Engineer: The target is a DUF1540 domain-containing protein from Eubacteriales: MSTIQEEFFSGFCRTANETRTVACEYACGTDGSVELTEFGCDFEKCVNSSACLILAQAREHEKQG

The starting antibody Fv is: VH: EVQLVESGGGLVQPGGSLKLSCAASGFTLGDKRAHWVRQASGKGLEWVGRIYDKKYDYATAYAASMRGRLTISRDDSKNTAFLQMNSLKSDDTAMYYCVIEKGFTFFQWGQGTLVTVSS VL: DIVMTQSPLSLSVTPGEPASISCRSSQSLVASNGVSLVEWYLQKPGQSPQPLIYLASNRFSGVPDRFSGSGSGTDFTLKIIRVEAEDAGTYYCMQRFNKIYTFGQGTRLEIK

Here is the predicted structure of the unmutated complex.
Amino acid sequence: MSTIQEEFFSGFCRTANETRTVACEYACGTDGSVELTEFGCDFEKCVNSSACLILAQAREHEKQG
Amino acid sequence: EVQLVESGGGLVQPGGSLKLSCAASGFTLGDKRAHWVRQASGKGLEWVGRIYDKKYDYATAYAASMRGRLTISRDDSKNTAFLQMNSLKSDDTAMYYCVIEKGFTFFQWGQGTLVTVSS
Amino acid sequence: DIVMTQSPLSLSVTPGEPASISCRSSQSLVASNGVSLVEWYLQKPGQSPQPLIYLASNRFSGVPDRFSGSGSGTDFTLKIIRVEAEDAGTYYCMQRFNKIYTFGQGTRLEIK
């Protein structure tokens, strides 16, 4: 059974033009996998998502099982 | 337009039961977590409970004061969440709000439905 | 349950002047990376609550920069630099530690 882990990452947000902290949620499998299931940014359809420094940190936290 | 509309409130006697509905329109409820928050007249906000989406097997949680008397459920095909309340007491009298998380924040609130428990 | 205690419970402010509302939790709300799991909400008269601040100090999108949140651990503050008439209403702090939620009692802000 997988567990849920919450992590928090900070970085400069180009959309808000300031440093922000984003809550992120992960599904953690018994095989050691860590998969991002929620990225808690309140900007819908962010035009800067491909260069988002905070999302990059959230992705880097992922692990294959 | 994004909306949450609560319904099902009304006058009920102590010991009675009531089922509240929260209909979402303008967005799909199915991948969202739904919460219920209540507010007695002239009082503060009180979280009642939550239901997760299908990804988390619709897991529920409730405030300790409400445990055992409430059931939160949902029907994603109807884009609707529900709050079943049993064994109602006079101190359950309140406005009941349906709330949706965005970014783990209580972002979208309905207008509320009033429940009055009076003998 | 984690108790959130607000002070003052009511204040009356002249437009253009600052306001400060404090919130204290019965236990530490610090999560990983040192963030505190506290949010602030405003309920304007006759309306449903709306979010202002999350993670103690982050403004929710669309919230004016005259609002700021600060604090860590157990003591938190919401400040309004220059109060405007539209800021009238009741302000709530809320904790979400372990995804179980409790609100403070509320602070009613009146505009003179």

Where is the site?

Analyst: It spans strand residues including Glu6, Phe8, Arg20, Ala23 and Glu25, and a loop containing Gly40 to Glu44. All structures and binding effects here are computed, not measured. H: and L: mark the antibody's heavy and light chains, target residues have no prefix, and numbering is sequential along each chain.

Engineer: L:Arg96 and L:Lys99 form salt bridges with Glu6 and Glu25, respectively. What about L:Arg96 to Tyr with L:Lys99 to His?

Analyst: The predicted effect is negative, and the variant cannot be placed confidently on the target. Removing positive charge opposite these glutamates is a plausible cause, though neither substitution is isolated.

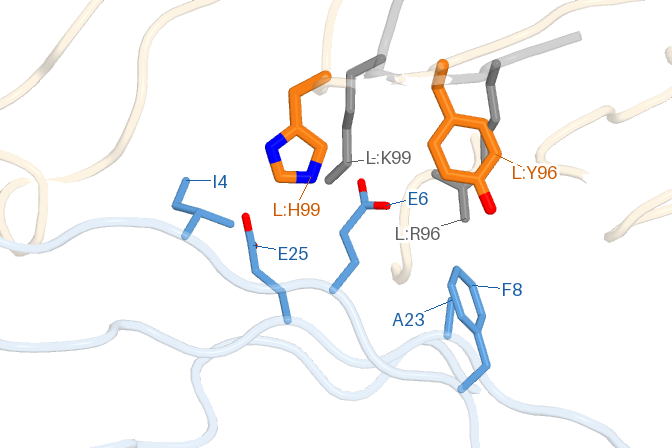
L:Arg96 to Tyr and L:Lys99 to His near Glu6 and Glu25, with old side chains gray, new ones orange and target residues blue. Only one of the repeated predictions is pictured each time, with dashes for its possible hydrogen bonds; a bond that most other predictions lack is treated as absent in the text.

Engineer: H:Phe107, in CDR-H3, has no lasting target contact. What does H:Phe107 to Tyr do?

Analyst: It is predicted to improve binding, and this variant becomes the parent, the design to beat. The tyrosine also makes no steady contact, but H:Lys55 now packs against Glu38 and L:Tyr54 against Asp42. Any benefit is presumably indirect.

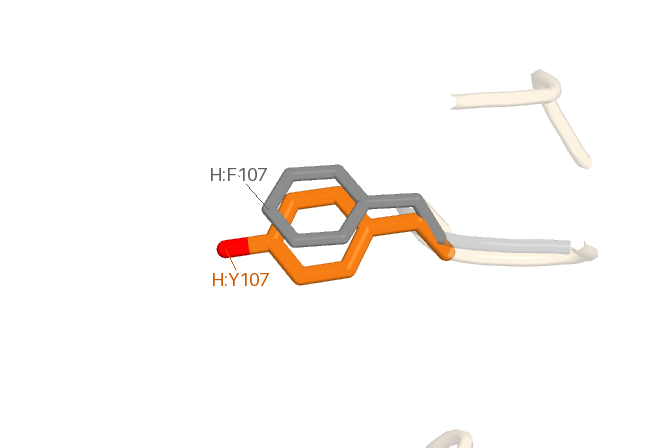
H:Phe107 to Tyr, with no target residue near enough to draw.

Engineer: L:Val35 rests against Phe8. How does L:Val35 to Asn fare?

Analyst: It is a far poorer predicted binder, with no reliable placement. L:Val35 belongs to a cluster around the Phe8 ring, where a polar amide probably substitutes badly for a hydrocarbon side chain.

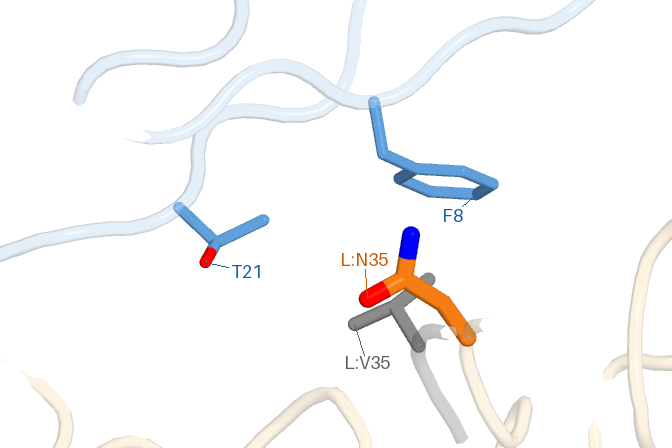
L:Val35 to Asn beside Phe8 and Thr21.

Engineer: H:Phe104 covers Ala23, Cys24, Glu25, Glu38 and Gly40, while L:Asn58 hydrogen-bonds to the Thr21 backbone. What about H:Phe104 to Leu with L:Asn58 to Gln?

Analyst: The pair is computed to be favorable, and both are carried forward. Leucine still touches Ala23, Glu25 and Gly40. Glutamine keeps the backbone bond and also lies against Arg20 and Thr21, while L:Tyr54 and L:Ser61 gain hydrogen bonds to Asp42. Glutamine's reach or leucine's smaller bulk may improve the fit.

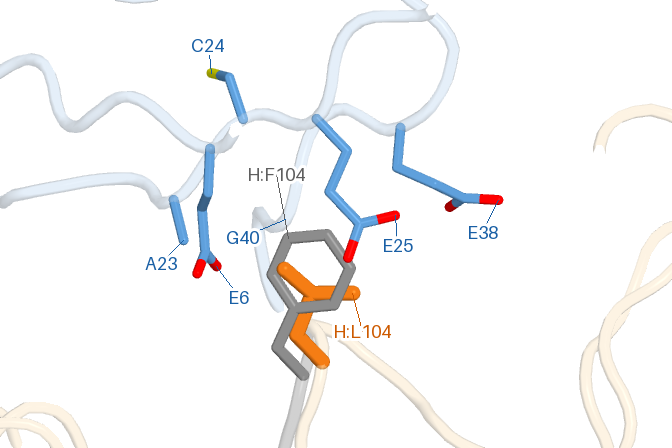
H:Phe104 to Leu among Ala23, Glu25, Glu38 and Gly40.

Engineer: H:Tyr52 grazes Ile4, and L:Val35 contacts Phe8. What follows from H:Tyr52 to Phe with L:Val35 to Ile?

Analyst: Predicted binding is essentially unchanged, so the parent stays. Phenylalanine packs against Ile4 and isoleucine against Phe8, consistent with L:35 needing nonpolar character more than valine specifically.

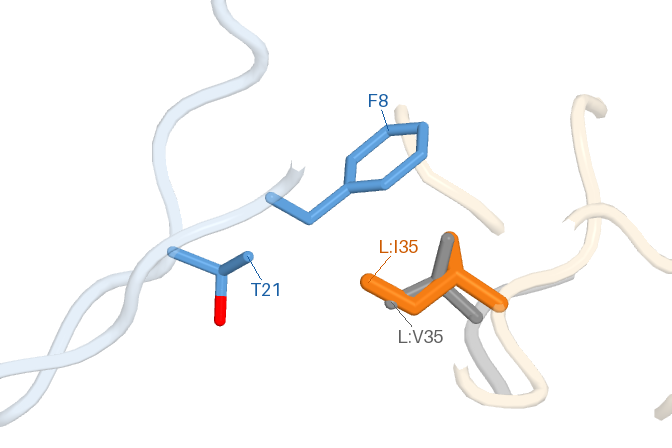
L:Val35 to Ile beside Phe8 and Thr21.

Engineer: L:Gln58 contacts Arg20 and Thr21, and L:Phe60 leans on Asp42. What about L:Gln58 to Asn with L:Phe60 to Ala?

Analyst: The predicted effect is strongly negative. Asparagine keeps only the Thr21 backbone bond, alanine scarcely reaches Asp42, and L:Ser61 loses its bond to the Asp42 backbone. Shortening both side chains probably leaves CDR-L2 too loosely seated.

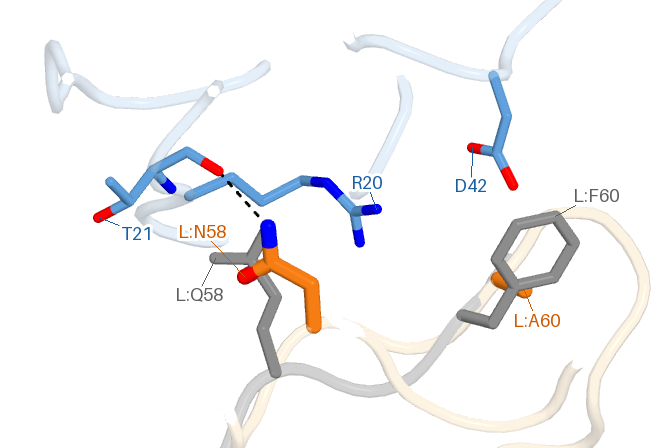
L:Gln58 to Asn and L:Phe60 to Ala near Arg20, Thr21 and Asp42.

Engineer: H:Gly103 skims Gly40, Cys41 and Asp42. The framework residue L:Tyr54 hydrogen-bonds to Arg20 and Asp42. What of H:Gly103 to Glu with L:Tyr54 to Trp?

Analyst: This is computed to be highly unfavorable. Glutamate packs against Gly40 and Cys41, while tryptophan meets Ala23 and loses both hydrogen bonds. L:Arg59 and L:Ser61 lose contacts too. The missing hydroxyl, the larger ring or the added acid near Asp42 could each be responsible.

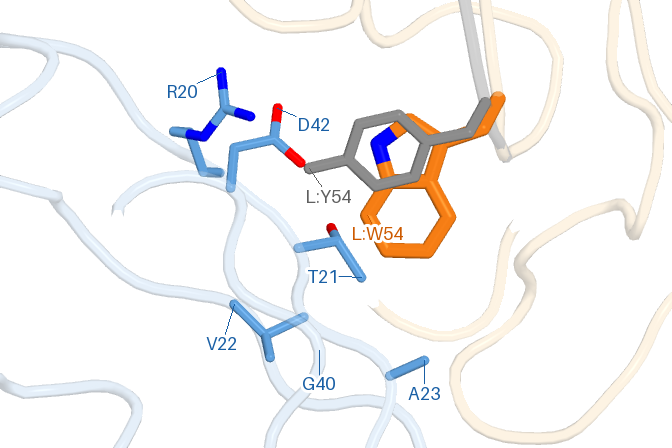
L:Tyr54 to Trp near Arg20, Ala23 and Asp42.

Engineer: H:Leu104 sits on Ala23, Glu25 and Gly40, and L:Arg96 pairs with Glu6. How about H:Leu104 to Thr with L:Arg96 to Lys?

Analyst: Together they are predicted to impair binding severely. Threonine reaches only Ala23, and L:Lys96 has no stable contact, although L:Lys99 picks up Glu6. H:Lys55 also loses its salt bridge to Glu38. Both replacements may be too short, despite lysine keeping the charge.

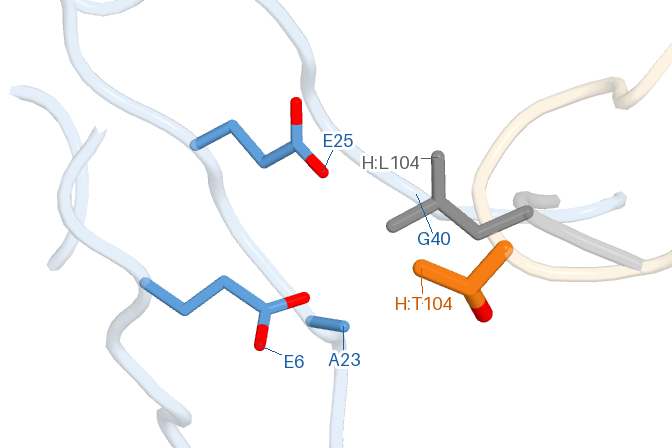
H:Leu104 to Thr near Ala23, Glu25 and Gly40.

Engineer: H:Gly103 only brushes the stretch from Gly40 to Asp42. What does H:Gly103 to Ala do alone?

Analyst: The predicted effect is neutral, and the parent stands. The methyl packs against that stretch, but H:Leu104 loses Gly40, so the changes may cancel.

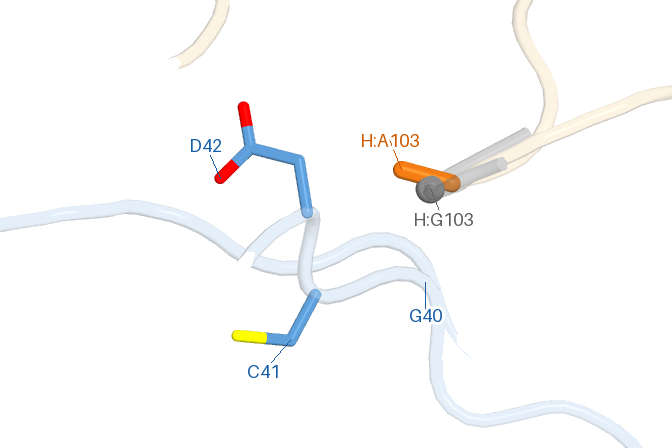
H:Gly103 to Ala beside Gly40, Cys41 and Asp42.

Engineer: And H:Gly103 to Trp, at that same light contact?

Analyst: Again, computed binding hardly moves, and glycine stays. Tryptophan spreads over the stretch and Glu44, and hydrogen-bonds to the Cys41 backbone. Meanwhile H:Lys55 loses its Glu38 salt bridge, and H:Leu104 and L:Tyr54 lose some packing. There seems to be room here, but filling it costs contacts elsewhere.

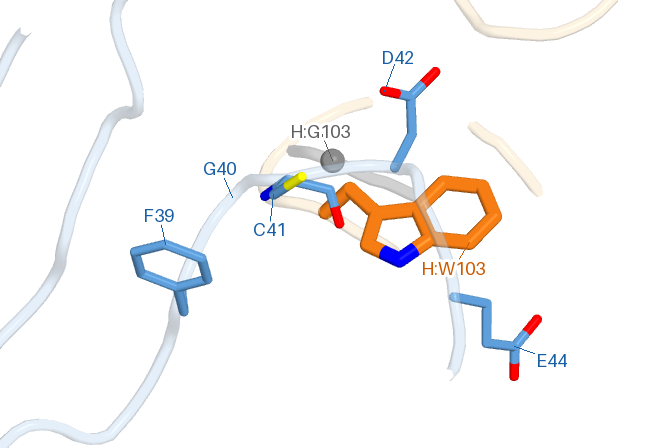
H:Gly103 to Trp beside Gly40, Cys41, Asp42 and Glu44.

Engineer: H:Tyr52 makes glancing contact with Ile4. What about H:Tyr52 to His?

Analyst: It is a comparable predicted binder and is not kept. Histidine touches Ile4 just as lightly, suggesting that little depends on which ring sits here.

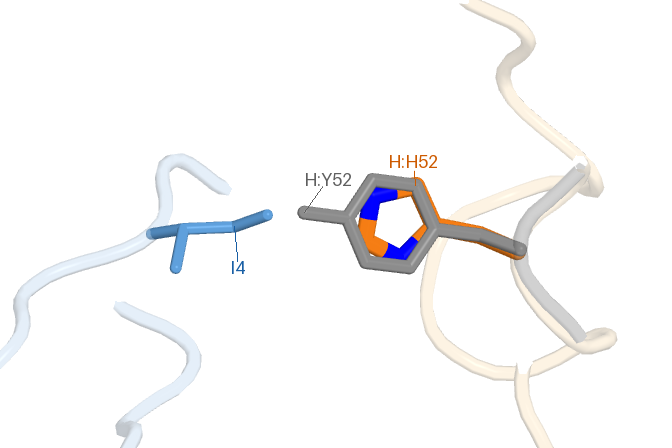
H:Tyr52 to His near Ile4.

Engineer: L:Leu37 packs against Phe8. What happens with L:Leu37 to Phe?

Analyst: The substitution is computed to be very unfavorable, and no dependable bound arrangement emerges. Since both residues are hydrophobic, shape is the likely problem: a rigid ring may crowd Phe8.

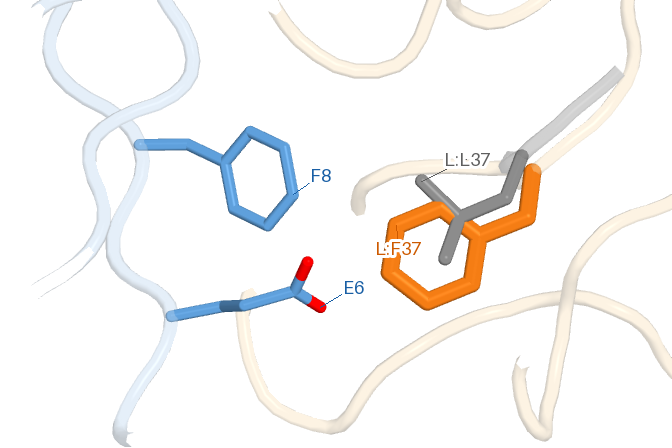
L:Leu37 to Phe near Glu6 and Phe8.

Engineer: L:Phe60 rests on Asp42, while L:Ser61 hydrogen-bonds to Asp42 and touches Phe43. What about L:Phe60 to Arg with L:Ser61 to Tyr?

Analyst: The predicted effect is positive, making this the new parent. Arginine retains the packing and adds a salt bridge to Asp42. Tyrosine lies against Ala16, Asp42 and Phe43, keeping the bond from its own backbone to Asp42. Charge pairing and broader coverage may both contribute.

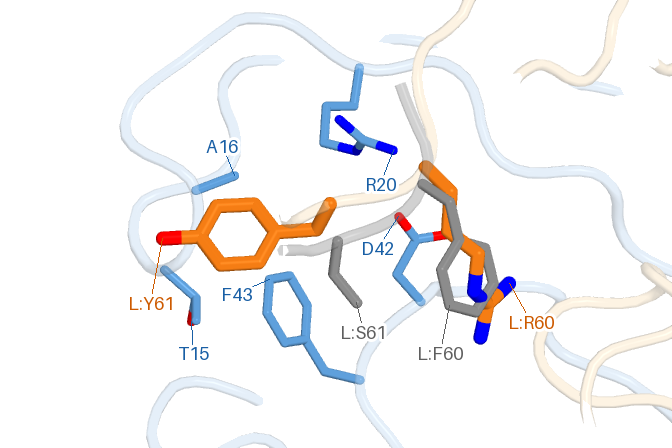
L:Phe60 to Arg and L:Ser61 to Tyr near Ala16, Asp42 and Phe43.

Engineer: H:Leu104 now touches Ala23, Glu25, Glu38 and Gly40, and L:Tyr61 covers Ala16, Asp42 and Phe43. How does H:Leu104 to Asp with L:Tyr61 to Arg compare?

Analyst: It is a poorer predicted binder. Aspartate barely reaches Ala23, and arginine keeps Phe43 and the backbone bond but loses Ala16. L:Tyr54 also loses its Asp42 hydrogen bond. Reduced packing, or an acid near Glu25 and Glu38, could explain it.

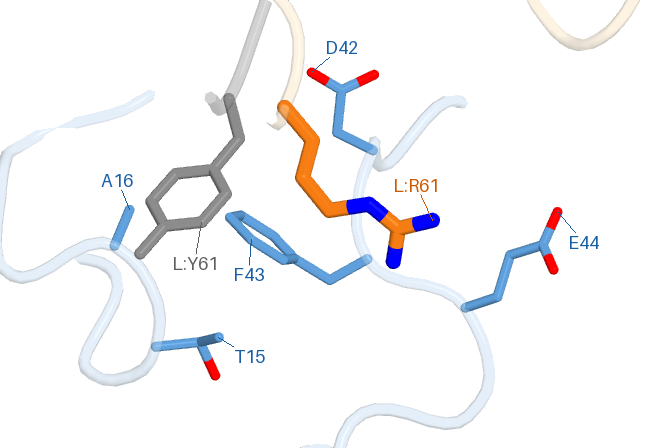
L:Tyr61 to Arg near Ala16, Asp42 and Phe43.

Engineer: H:Arg33 forms salt bridges with Glu25 and Glu38, and H:Lys55 touches Thr37. What about H:Arg33 to Tyr with H:Lys55 to Arg?

Analyst: Predicted binding stays about level, so neither is adopted. Tyrosine packs against both glutamates and hydrogen-bonds to Glu25. H:Arg55 bonds to the Thr37 backbone and pairs with Glu38, perhaps compensating for the lost charge. L:Tyr54 and L:Arg60 give up some contact with Asp42.

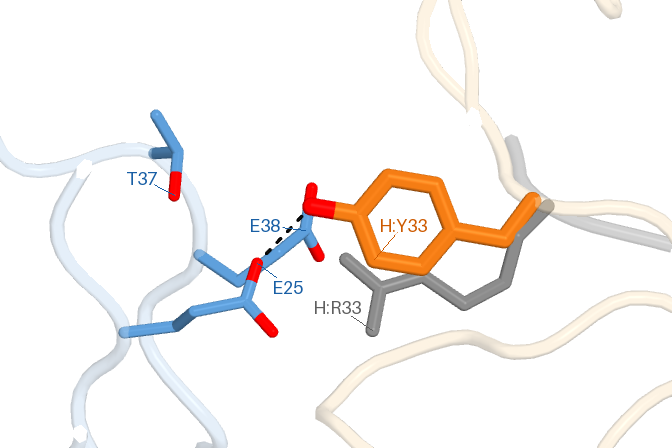
H:Arg33 to Tyr near Glu25, Thr37 and Glu38.

Engineer: Which design comes out best overall?

Analyst: The one carrying H:Phe104 to Leu, H:Phe107 to Tyr, L:Asn58 to Gln, L:Phe60 to Arg and L:Ser61 to Tyr. It is a much better predicted binder than the start, with moderate confidence in the modelled interface. Its sequence is: VH: EVQLVESGGGLVQPGGSLKLSCAASGFTLGDKRAHWVRQASGKGLEWVGRIYDKKYDYATAYAASMRGRLTISRDDSKNTAFLQMNSLKSDDTAMYYCVIEKGLTFYQWGQGTLVTVSS VL: DIVMTQSPLSLSVTPGEPASISCRSSQSLVASNGVSLVEWYLQKPGQSPQPLIYLASQRRYGVPDRFSGSGSGTDFTLKIIRVEAEDAGTYYCMQRFNKIYTFGQGTRLEIK

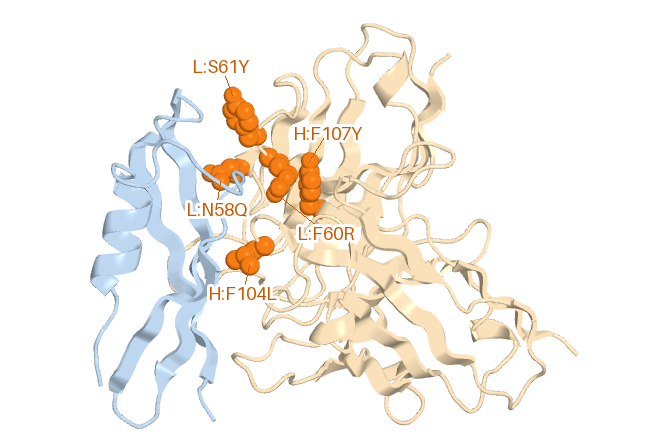
The final complex, with the target pale blue, the binder pale orange and side chains that differ from the start as orange spheres.

Engineer: What does this target want from a binder?

Analyst: The predictions favor a snug aliphatic setting for Phe8, with valine or isoleucine at L:35 and leucine at L:37. A polar amide at the former or an aromatic ring at the latter is strongly disfavored. Tyrosine at H:107 is favored without touching the target, while H:52 and H:103 tolerate some variation without gain.

The remaining preferences rest on paired substitutions and are less certain. Glu6, Glu25 and Glu38 appear to want positive partners, supplied by L:Arg96, L:Lys99 and H:Arg33, though the last can be tyrosine alongside H:Arg55. H:104 suits a sizeable hydrophobe such as leucine over Ala23. Around Arg20, Thr21, Asp42 and Phe43, the predictions favor L:Tyr54 for hydrogen bonds, L:Gln58 for reach, L:Arg60 for charge and L:Tyr61 for packing. They argue against shortening these contacts or adding acids opposite this already acidic surface.